An arginine on a helix of the target, a bacterial DUF4159 domain-containing protein, offered a hydrogen bond to the backbone of the starting nanobody's CDR3 loop. All structures here were modeled, so every effect on binding is a prediction rather than a measurement.

Target sequence: MKYCLLLCFLFFLSQPAVSQVSGEFEIARVKYRGGGDWYNDPSALTNLIGYAKNQIPISIAEKYKDVSIGSSDLHSYPFLFLTGHGNIAINSSEASNLRAYLDNGGFLFIDDDYGIDEHARKMMKQVFPDEDFIEIPFAHPIYTNVYKFENGLPKIHEHDNQSPRGYGLFRNGRLVVFYAYESNLGDGWADPEIHNNPASVRQQALRMGTNILVYALTTL

Starting nanobody: QVQLVESGGGLVQAGGSLRLSCAASGYNIDDYLNGWFRQAPGKEREGVAAMLLSGDRALYADSVKGRFTISRDKGKNTVYLQMDSLKPEDTATYYCAAGEGGVGYANWDHWGQGTQVTVSS

Modelled complex:
């Protein structure tokens, strides 16, 4: 009893305070190496945050941050947004850091801005060699928690006549990575003049993005 | 016909508690998003709490997180907002709402008439 109380007391004293400013979560865009365009569509995440906060009571900071995969700061963000068209390179230290982040309550959303598929799958095999992406069934809460997407991901921007598919990676029964294949959600979030998407298409993208944010922040 | 009726508002001292009720008729609350919104004079209406379609998870505005709790009673077809540690800035008209997540810009289809909450210092 005395040792248990002393251990609990010392444990409480040695733990850093959980740093959550005003109860708002900060979300981050992933900076990665390898030459791909992680910086693509700079208005996209800002517009998504603004839309979600206007539609539902969600506690997210108005401004997102950029974070490198290898940074200790990665662990400060409950939601990571990764986008682009091209190559992603990570070393073993970066793979280990991302693995730890995801295993400790983190969430990664991967946006296929057309051409990222091979590179995203390669990166995630470096992070989780024994896990495969599986298609998420349409009944999954990520498609139904705020807005109902009975047929899964919307097709926002057509490139090659491929159907959009939502893939997931699971760790200990928790969905830790959601990969929106051939949906181009980020294009739909960007300022209207960038891609000239119809208002209805933009709304579907923003609604799907809201579902993803809500899923990530309510399953931590 | 869908109807939402709020009750439980009133005057309360800072630090006190109130429980708001939203009695729903004409639909089953399990089939809809259920939410609470508030509007102070001269301000835009803001979301306070929402219960997800699954009914087992909730979202809260930063200003009320940890103090307010949304819940529901399926048998009474009623949604609640428990408000603890009330502050003068919580003074507003509170509205319950229900939504299907339909097409268009608005996702909250049905609204109550509102109940006044006043928190005195």
């Amino acid at each position: 009893m005395k040792y248990c109380l002393l251990l609990c007391f010392l444990f409480f004293l040695s733990q850093p305070a959980v740093s959550q400013v005003s109860g708002e979560f900060e979300i981050a865009r992933v900076k990665y190496r390898g030459g791909g365009d992680w910086y693509n569509d700079p208005s996209a995440l800002t517009n998504l945050i603004g839309y979600a906060k206007n539609q539902i009571p969600i506690s997210i900071a108005e401004k997102y941050k950029d974070v490198s995969i290898g940074s200790s700061d990665l662990h400060s963000y409950p939601f990571l947004f990764l986008t682009g068209h091209g190559n992603i390179a990570i070393n073993s230290s970066e793979a280990s850091n991302l693995r730890a982040y995801l295993d400790n309550g983190g969430f990664l959303f991967i946006d296929d801005d057309y051409g990222i598929d091979e590179h995203a799958r390669k990166m995630m095999k470096q992070v989780f060699p024994d896990e495969d992406f599986i298609e998420i069934p349409f009944a999954h809460p990520i498609y139904t928690n705020v807005y109902k997407f009975e047929n899964g991901l919307p097709k926002i921007h057509e490139h090659d006549n491929q159907s959009p598919r939502g893939y997931g990676l699971f760790r200990n029964g928790r969905l830790v990575v959601f990969y929106a294949y051939e949906s181009n959600l980020g294009d739909g979030w960007a300022d209207p003049e960038i891609h000239n998407n119809p208002a209805s298409v933009r709304q579907q993208a923003l609604r799907m993005g809201t579902n993803i944010l809500v899923y990530a922040l309510t399953t931590l | 016909q869908v109807q939402l009726v709020e009750s439980g508002g009133g005057l309360v001292q800072a630090g006190g508690s109130l429980r708001l009720s939203c009695a729903a008729s004409g639909y089953n609350i399990d089939d809809y998003l259920n939410g609470w919104f508030r509007q102070a004079p001269g301000k835009e209406r803001e979301g306070v709490a929402a219960m997800l379609l699954s009914g087992d998870r909730a979202l809260y505005a930063d200003s009320v997180k940890g103090r307010f709790t949304i819940s529901r009673d399926k048998g009474k077809n009623t949604v609640y907002l428990q408000m603890d540690s009330l502050k003068p800035e919580d003074t507003a008209t509170y509205y319950c709402a229900a939504g299907e997540g339909g097409v268009g810009y608005a996702n909250w289809d049905h609204w109550g008439q509102g109940t006044q909450v006043t928190v005195s210092s």

Numbering runs sequentially along each chain, not by an antibody scheme, and all substitutions are in the binder. The arginine was target R207, and its partner was binder G102. Further along CDR3, N107 lay against target Y147, and W108 hydrogen-bonded to the backbone of target Q55. From CDR2, A50, L52 and L59 together covered a largely nonpolar patch made of target I56, P57, V214 and T218. Each variant was compared with the parent sequence, meaning the best design up to that point.

G104A added a methyl group to a CDR3 glycine that only grazed target Q203 and R207. Predicted binding was weaker, and the substitution was dropped. The alanine's backbone formed a hydrogen bond to R207, so the contacts did not explain the setback in this parent sequence.

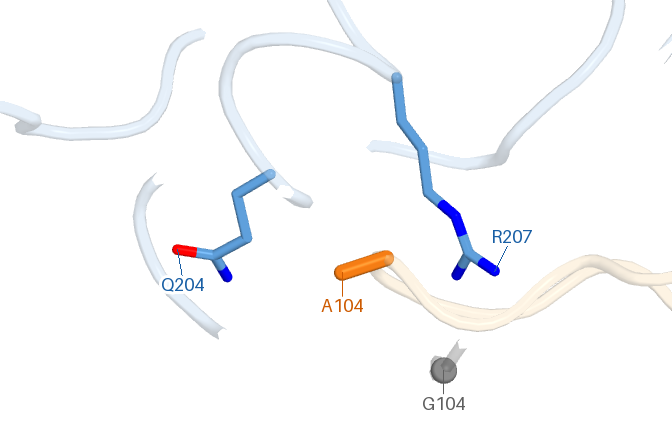
G104A near target Q204 and R207, with the old binder laid onto the new pose, the old side chain gray, the new one orange and target residues blue. The close-ups each come from a single predicted structure, whose polar contacts are dashed; a bond that most other predictions lack is treated as absent in the text.

G101L put a branched side chain on another CDR3 glycine, which lightly touched target V146 and Y147. This was predicted to be harmful. The variant could not be placed on the target with confidence, perhaps because the loop needed glycine's compactness or its unusual range of backbone angles.

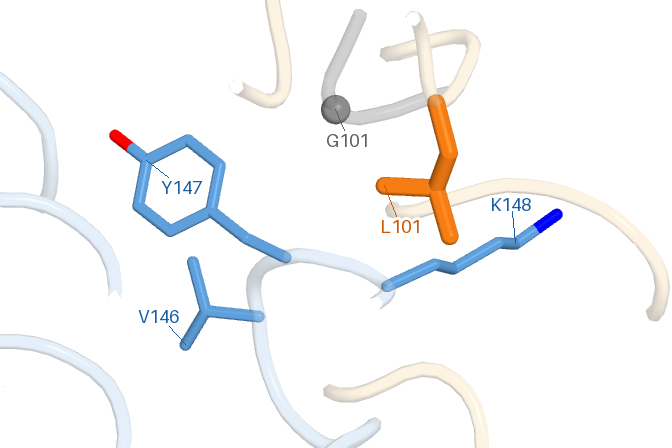
G101L laid onto the earlier design's pose, with target V146, Y147 and K148.

G101A gave the same glycine, beside target V146 and Y147, just a methyl group. Predicted affinity decreased sharply, again with no reliable binding geometry. Since even alanine was not tolerated, the likely problem was the loss of glycine itself more than leucine's bulk.

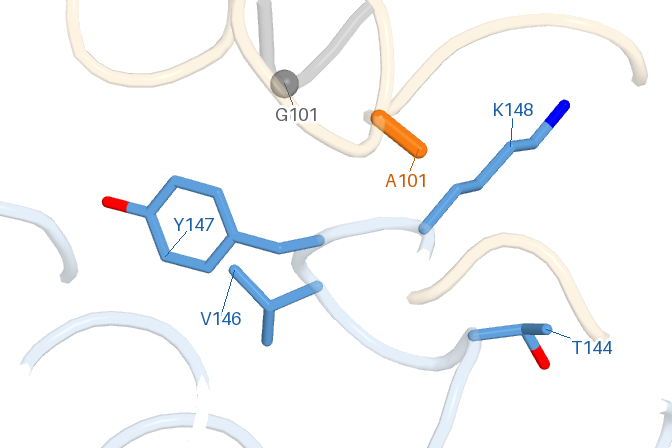
G101A with target T144, V146, Y147 and K148.

Y105Q replaced a CDR3 tyrosine, in marginal contact with target R207, with a flexible polar amide. The variant came out ahead in the prediction and became the parent sequence. Q105 hydrogen-bonded to R207 through its backbone, while binder L53 gained packing against target V146, and binder N107 against target Q55. Removing the ring may have let the nanobody settle more closely.

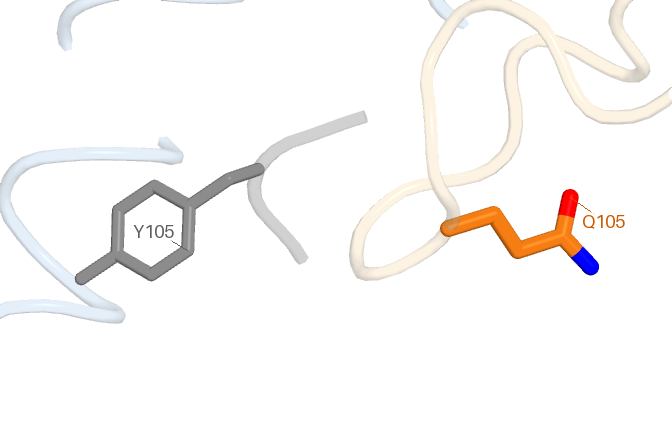
Y105Q with the old binder laid onto the new pose and no target residue close enough to draw.

D109K reversed the charge of a CDR3 residue that had no persistent contact with the target. It was predicted to be harmless but offered no gain, so D109 stayed. The lysine found no steady partner either, which probably explained the tolerance, although binder L53 lost its packing with target V146, and binder N107 its packing and a hydrogen bond with target Q55.

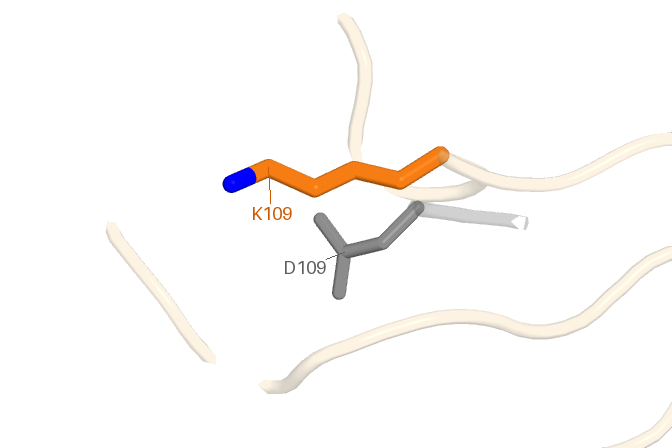
D109K, with no target residue near enough to be shown.

G101I placed a beta-branched residue at a glycine that now shared a backbone-to-backbone hydrogen bond with target K148. Predicted binding was much weaker, and no dependable pose emerged. Pairing two backbones requires a close approach at suitable angles, which isoleucine may have prevented.

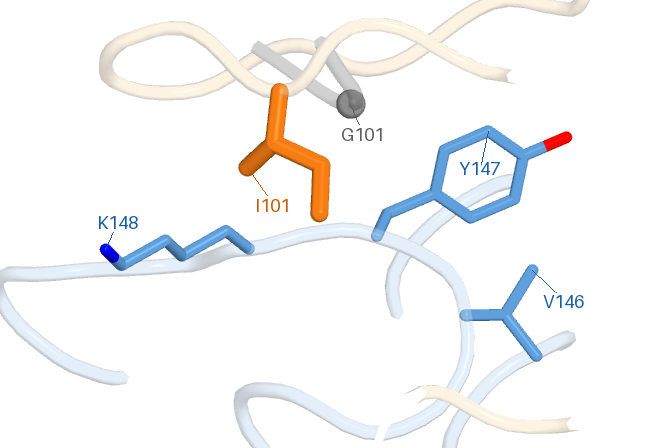
G101I with target V146, Y147 and K148.

G104A was then made in the sequence carrying Y105Q, where the glycine just brushed target R207. Here it was predicted to be helpful, and it was carried forward. A104 made only glancing contact with target Q203 and R207, but its neighbor V103 gained a backbone hydrogen bond to Q203. Alanine may have favored a loop shape that was useful only once Y105 was gone, a reminder that a substitution's effect can depend on its neighbors.

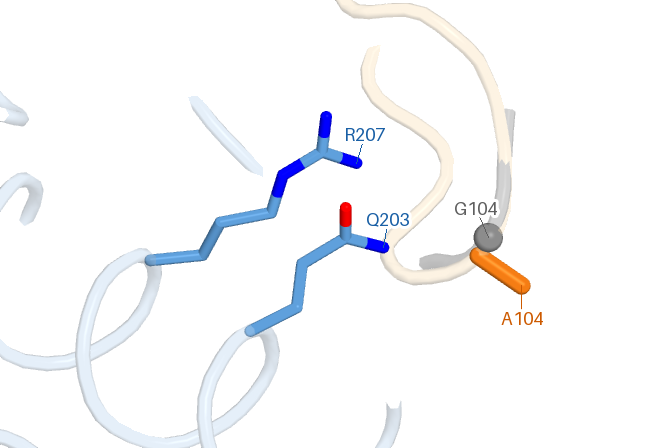
G104A with target Q203 and R207.

N107S shortened a CDR3 residue that lay against target Q55 and Y147 and hydrogen-bonded to Q55, including its backbone. Predicted affinity increased, and the substitution joined Y105Q+G104A in the parent sequence. Serine still rested against Y147 and formed hydrogen bonds with target Q55, Y147 and R207. Its small hydroxyl, able both to donate and to accept, seemed well suited to the place where these polar groups met.

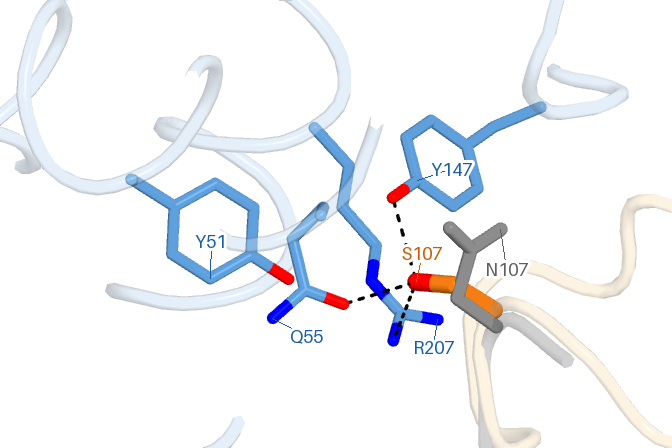
N107S among target Y51, Q55, Y147 and R207.

A106W introduced a large aromatic ring at a CDR3 alanine that scarcely reached target R207. The variant came out far behind in the prediction. Tryptophan only skimmed target Q55 and R207, while binder L52 lost its packing against target T218, and binder Y60 and V103 lost their backbone hydrogen bonds to target P57 and Q203, respectively. Such scattered losses suggested that the ring had shifted the whole nanobody.

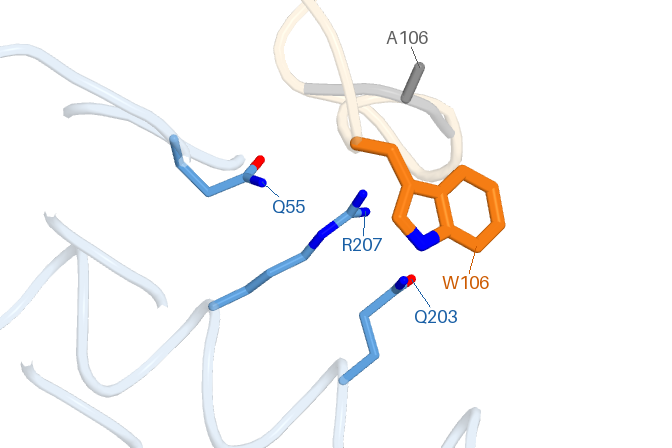
A106W with target Q55, Q203 and R207.

L33N exchanged a CDR1 leucine, lightly touching target N145 and V146, for a polar residue of similar size. It was expected to hurt badly, and the modeled complex was uncertain. The leucine's sparse contacts did not account for so large an effect, though it may have supported the nanobody's own loops.

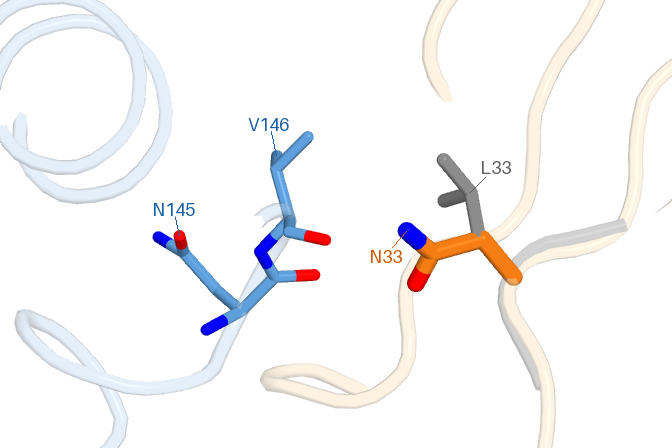
L33N laid onto the earlier design's pose, with target N145 and V146.

S107Q lengthened the side chain that linked target Q55, Y147 and R207. Predicted affinity decreased greatly. Glutamine kept the packing and hydrogen bond with Y147 but lost the bonds to Q55 and R207, probably because its amide extended beyond the spot that the hydroxyl had occupied.

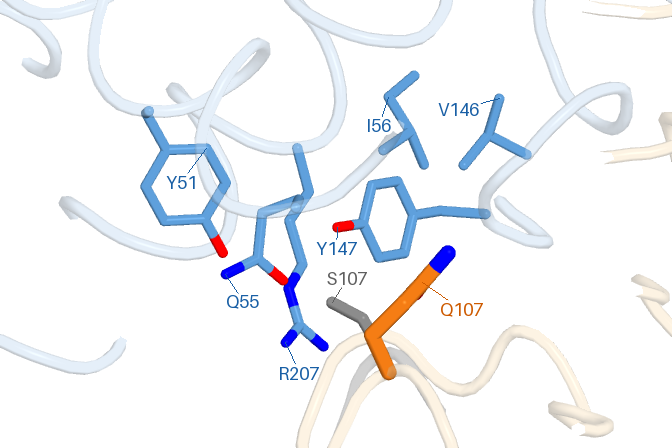
S107Q among target Y51, Q55, I56, V146, Y147 and R207.

Q105Y restored the original tyrosine where glutamine's backbone bonded to target R207. The reversal was predicted to be very harmful. That bond survived, binder A104 gained a backbone bond to R207, and binder L33 packed against target V146. However, binder L52 and D62 lost packing with target T218 and E24, respectively, and binder E100 lost its backbone bond to target K148. Glutamine's advantage therefore seemed to lie in how the whole interface was seated.

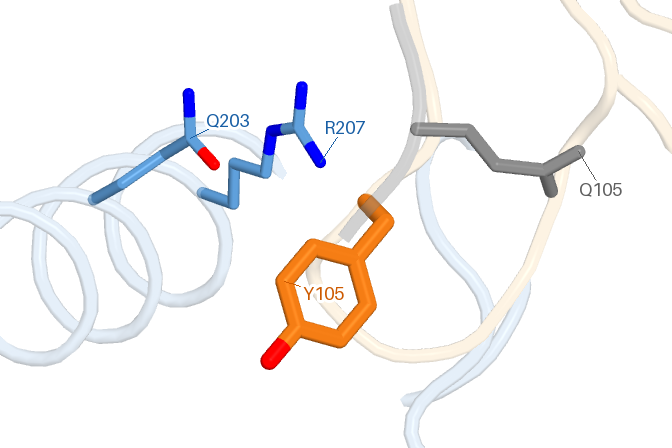
Q105Y with target Q203 and R207.

A50R put a long, charged side chain where a CDR2 alanine sat against target P57. Predicted binding was far weaker, with no trustworthy placement of the nanobody. A snug nonpolar contact probably offered neither room for arginine nor compensation for stripping water from its charge.

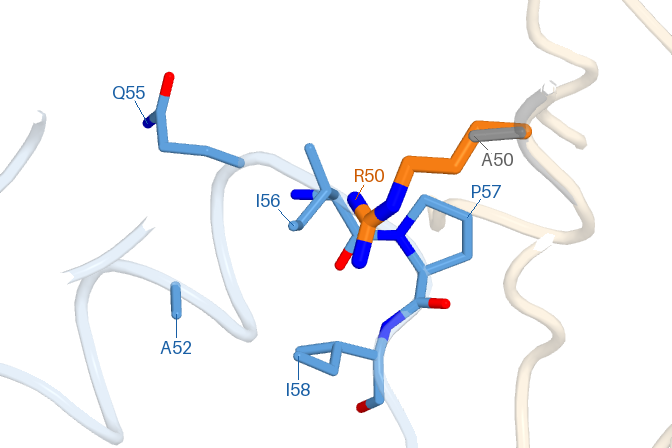
A50R laid onto the earlier design's pose, with target A52, Q55, I56, P57 and I58.

S107D brought a negative charge to the position that hydrogen-bonded with target Q55, Y147 and R207. This variant fell well behind in the prediction. Aspartate formed a salt bridge with R207 and kept the Y147 contacts, but the bond to Q55 disappeared, as did the one from binder V103 to target Q203. The salt bridge apparently could not repay the cost of desolvating a carboxylate that, unlike a hydroxyl, cannot donate a hydrogen bond.

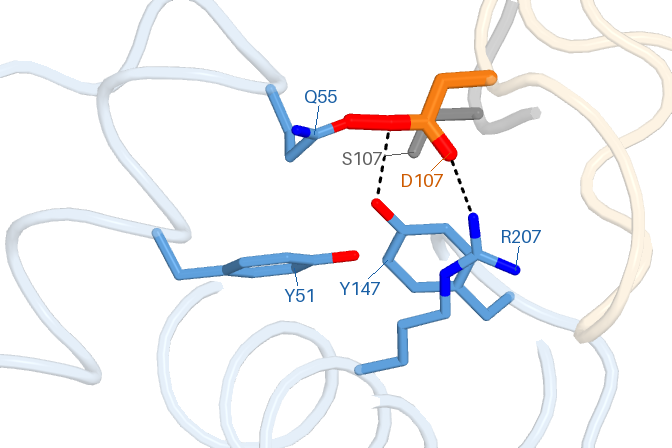
S107D among target Y51, Q55, Y147 and R207.

V103L enlarged a CDR3 valine that nestled against target F149 and Q204 while its backbone bonded to target Q203 and R207. It was expected to hurt considerably. Leucine retained the F149 and R207 contacts and paired its backbone with that of target K148, but gave up the Q204 packing and the Q203 bond. Its longer reach may have drawn the loop away from the target helix.

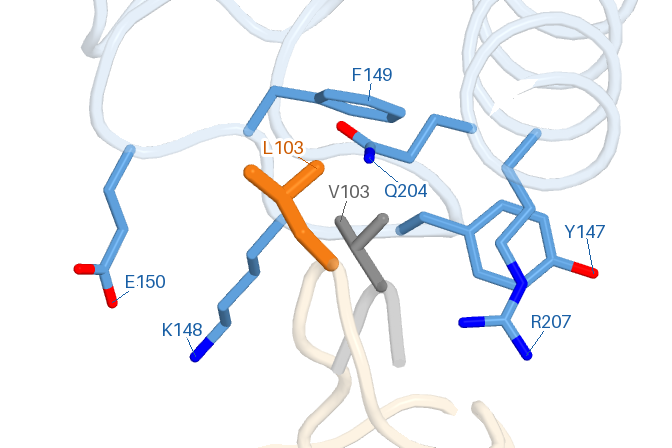
V103L among target Y147, K148, F149, E150, Q204 and R207.

E100R reversed the charge of a CDR3 residue whose backbone hydrogen-bonded to target K148. Predicted affinity was essentially unchanged, and E100 was retained. Arginine made only faint contact with K148, suggesting that neither that bond nor the negative charge was decisive.

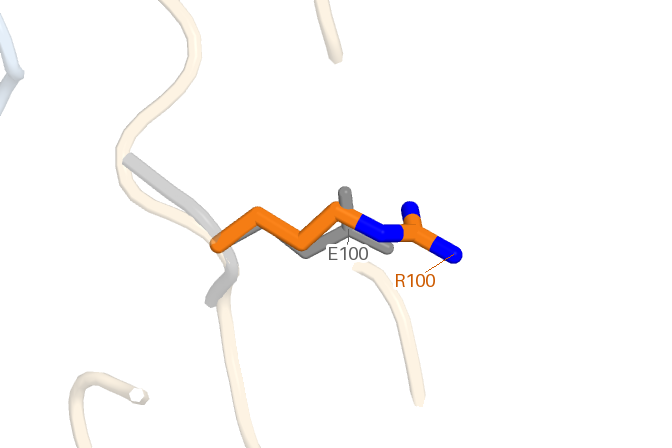
E100R, with no target residue close enough to draw.

G101Y placed an aromatic ring on the glycine whose backbone paired with that of target K148. It was predicted to be strongly harmful, and no convincing pose was found. Small, branched and aromatic replacements had all fared poorly, consistent with a loop geometry that depended on glycine.

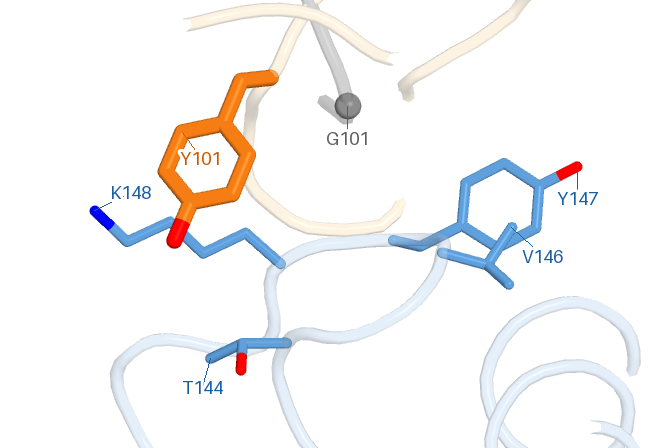
G101Y with target T144, V146, Y147 and K148.

The best design overall carried G104A+Y105Q+N107S. Its predicted binding was far stronger than that of the starting nanobody, and its interface was modeled with confidence.

Final nanobody: QVQLVESGGGLVQAGGSLRLSCAASGYNIDDYLNGWFRQAPGKEREGVAAMLLSGDRALYADSVKGRFTISRDKGKNTVYLQMDSLKPEDTATYYCAAGEGGVAQASWDHWGQGTQVTVSS

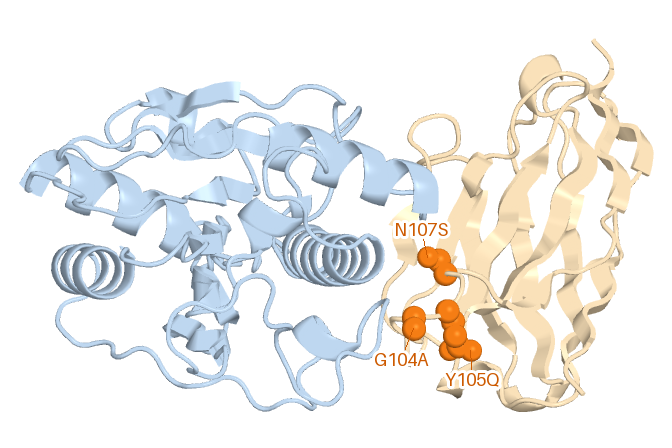
The whole final complex, with the target pale blue, the binder pale orange and the side chains that differ from the start as orange spheres.

The predictions favored a binder that engaged two regions of this target. At the patch formed by target I56, P57, V214 and T218, the best design kept a small A50 and nonpolar L52 and L59, flanked by hydrogen bonds from binder R57, Y60 and D62, though of these only position 50 was varied. Around target K148, Q203 and R207, it relied largely on the CDR3 backbone. The preferred loop had glycine at 101, a compact valine at 103 against target F149 and Q204, glutamine at 105, and alanine at 104 once that glutamine was present. At binder position 107, a small neutral hydroxyl best connected target Q55, Y147 and R207.

The predictions argued against replacing binder G101, lengthening V103, placing large rings at 105 or 106, or using a longer or acidic residue at 107, and likewise against asparagine at 33 and arginine at 50. Charge reversals at binder positions 100 and 109 made little difference. Overall, the modeled target favored modest side chains that appeared to let the loop's backbone reach its partners.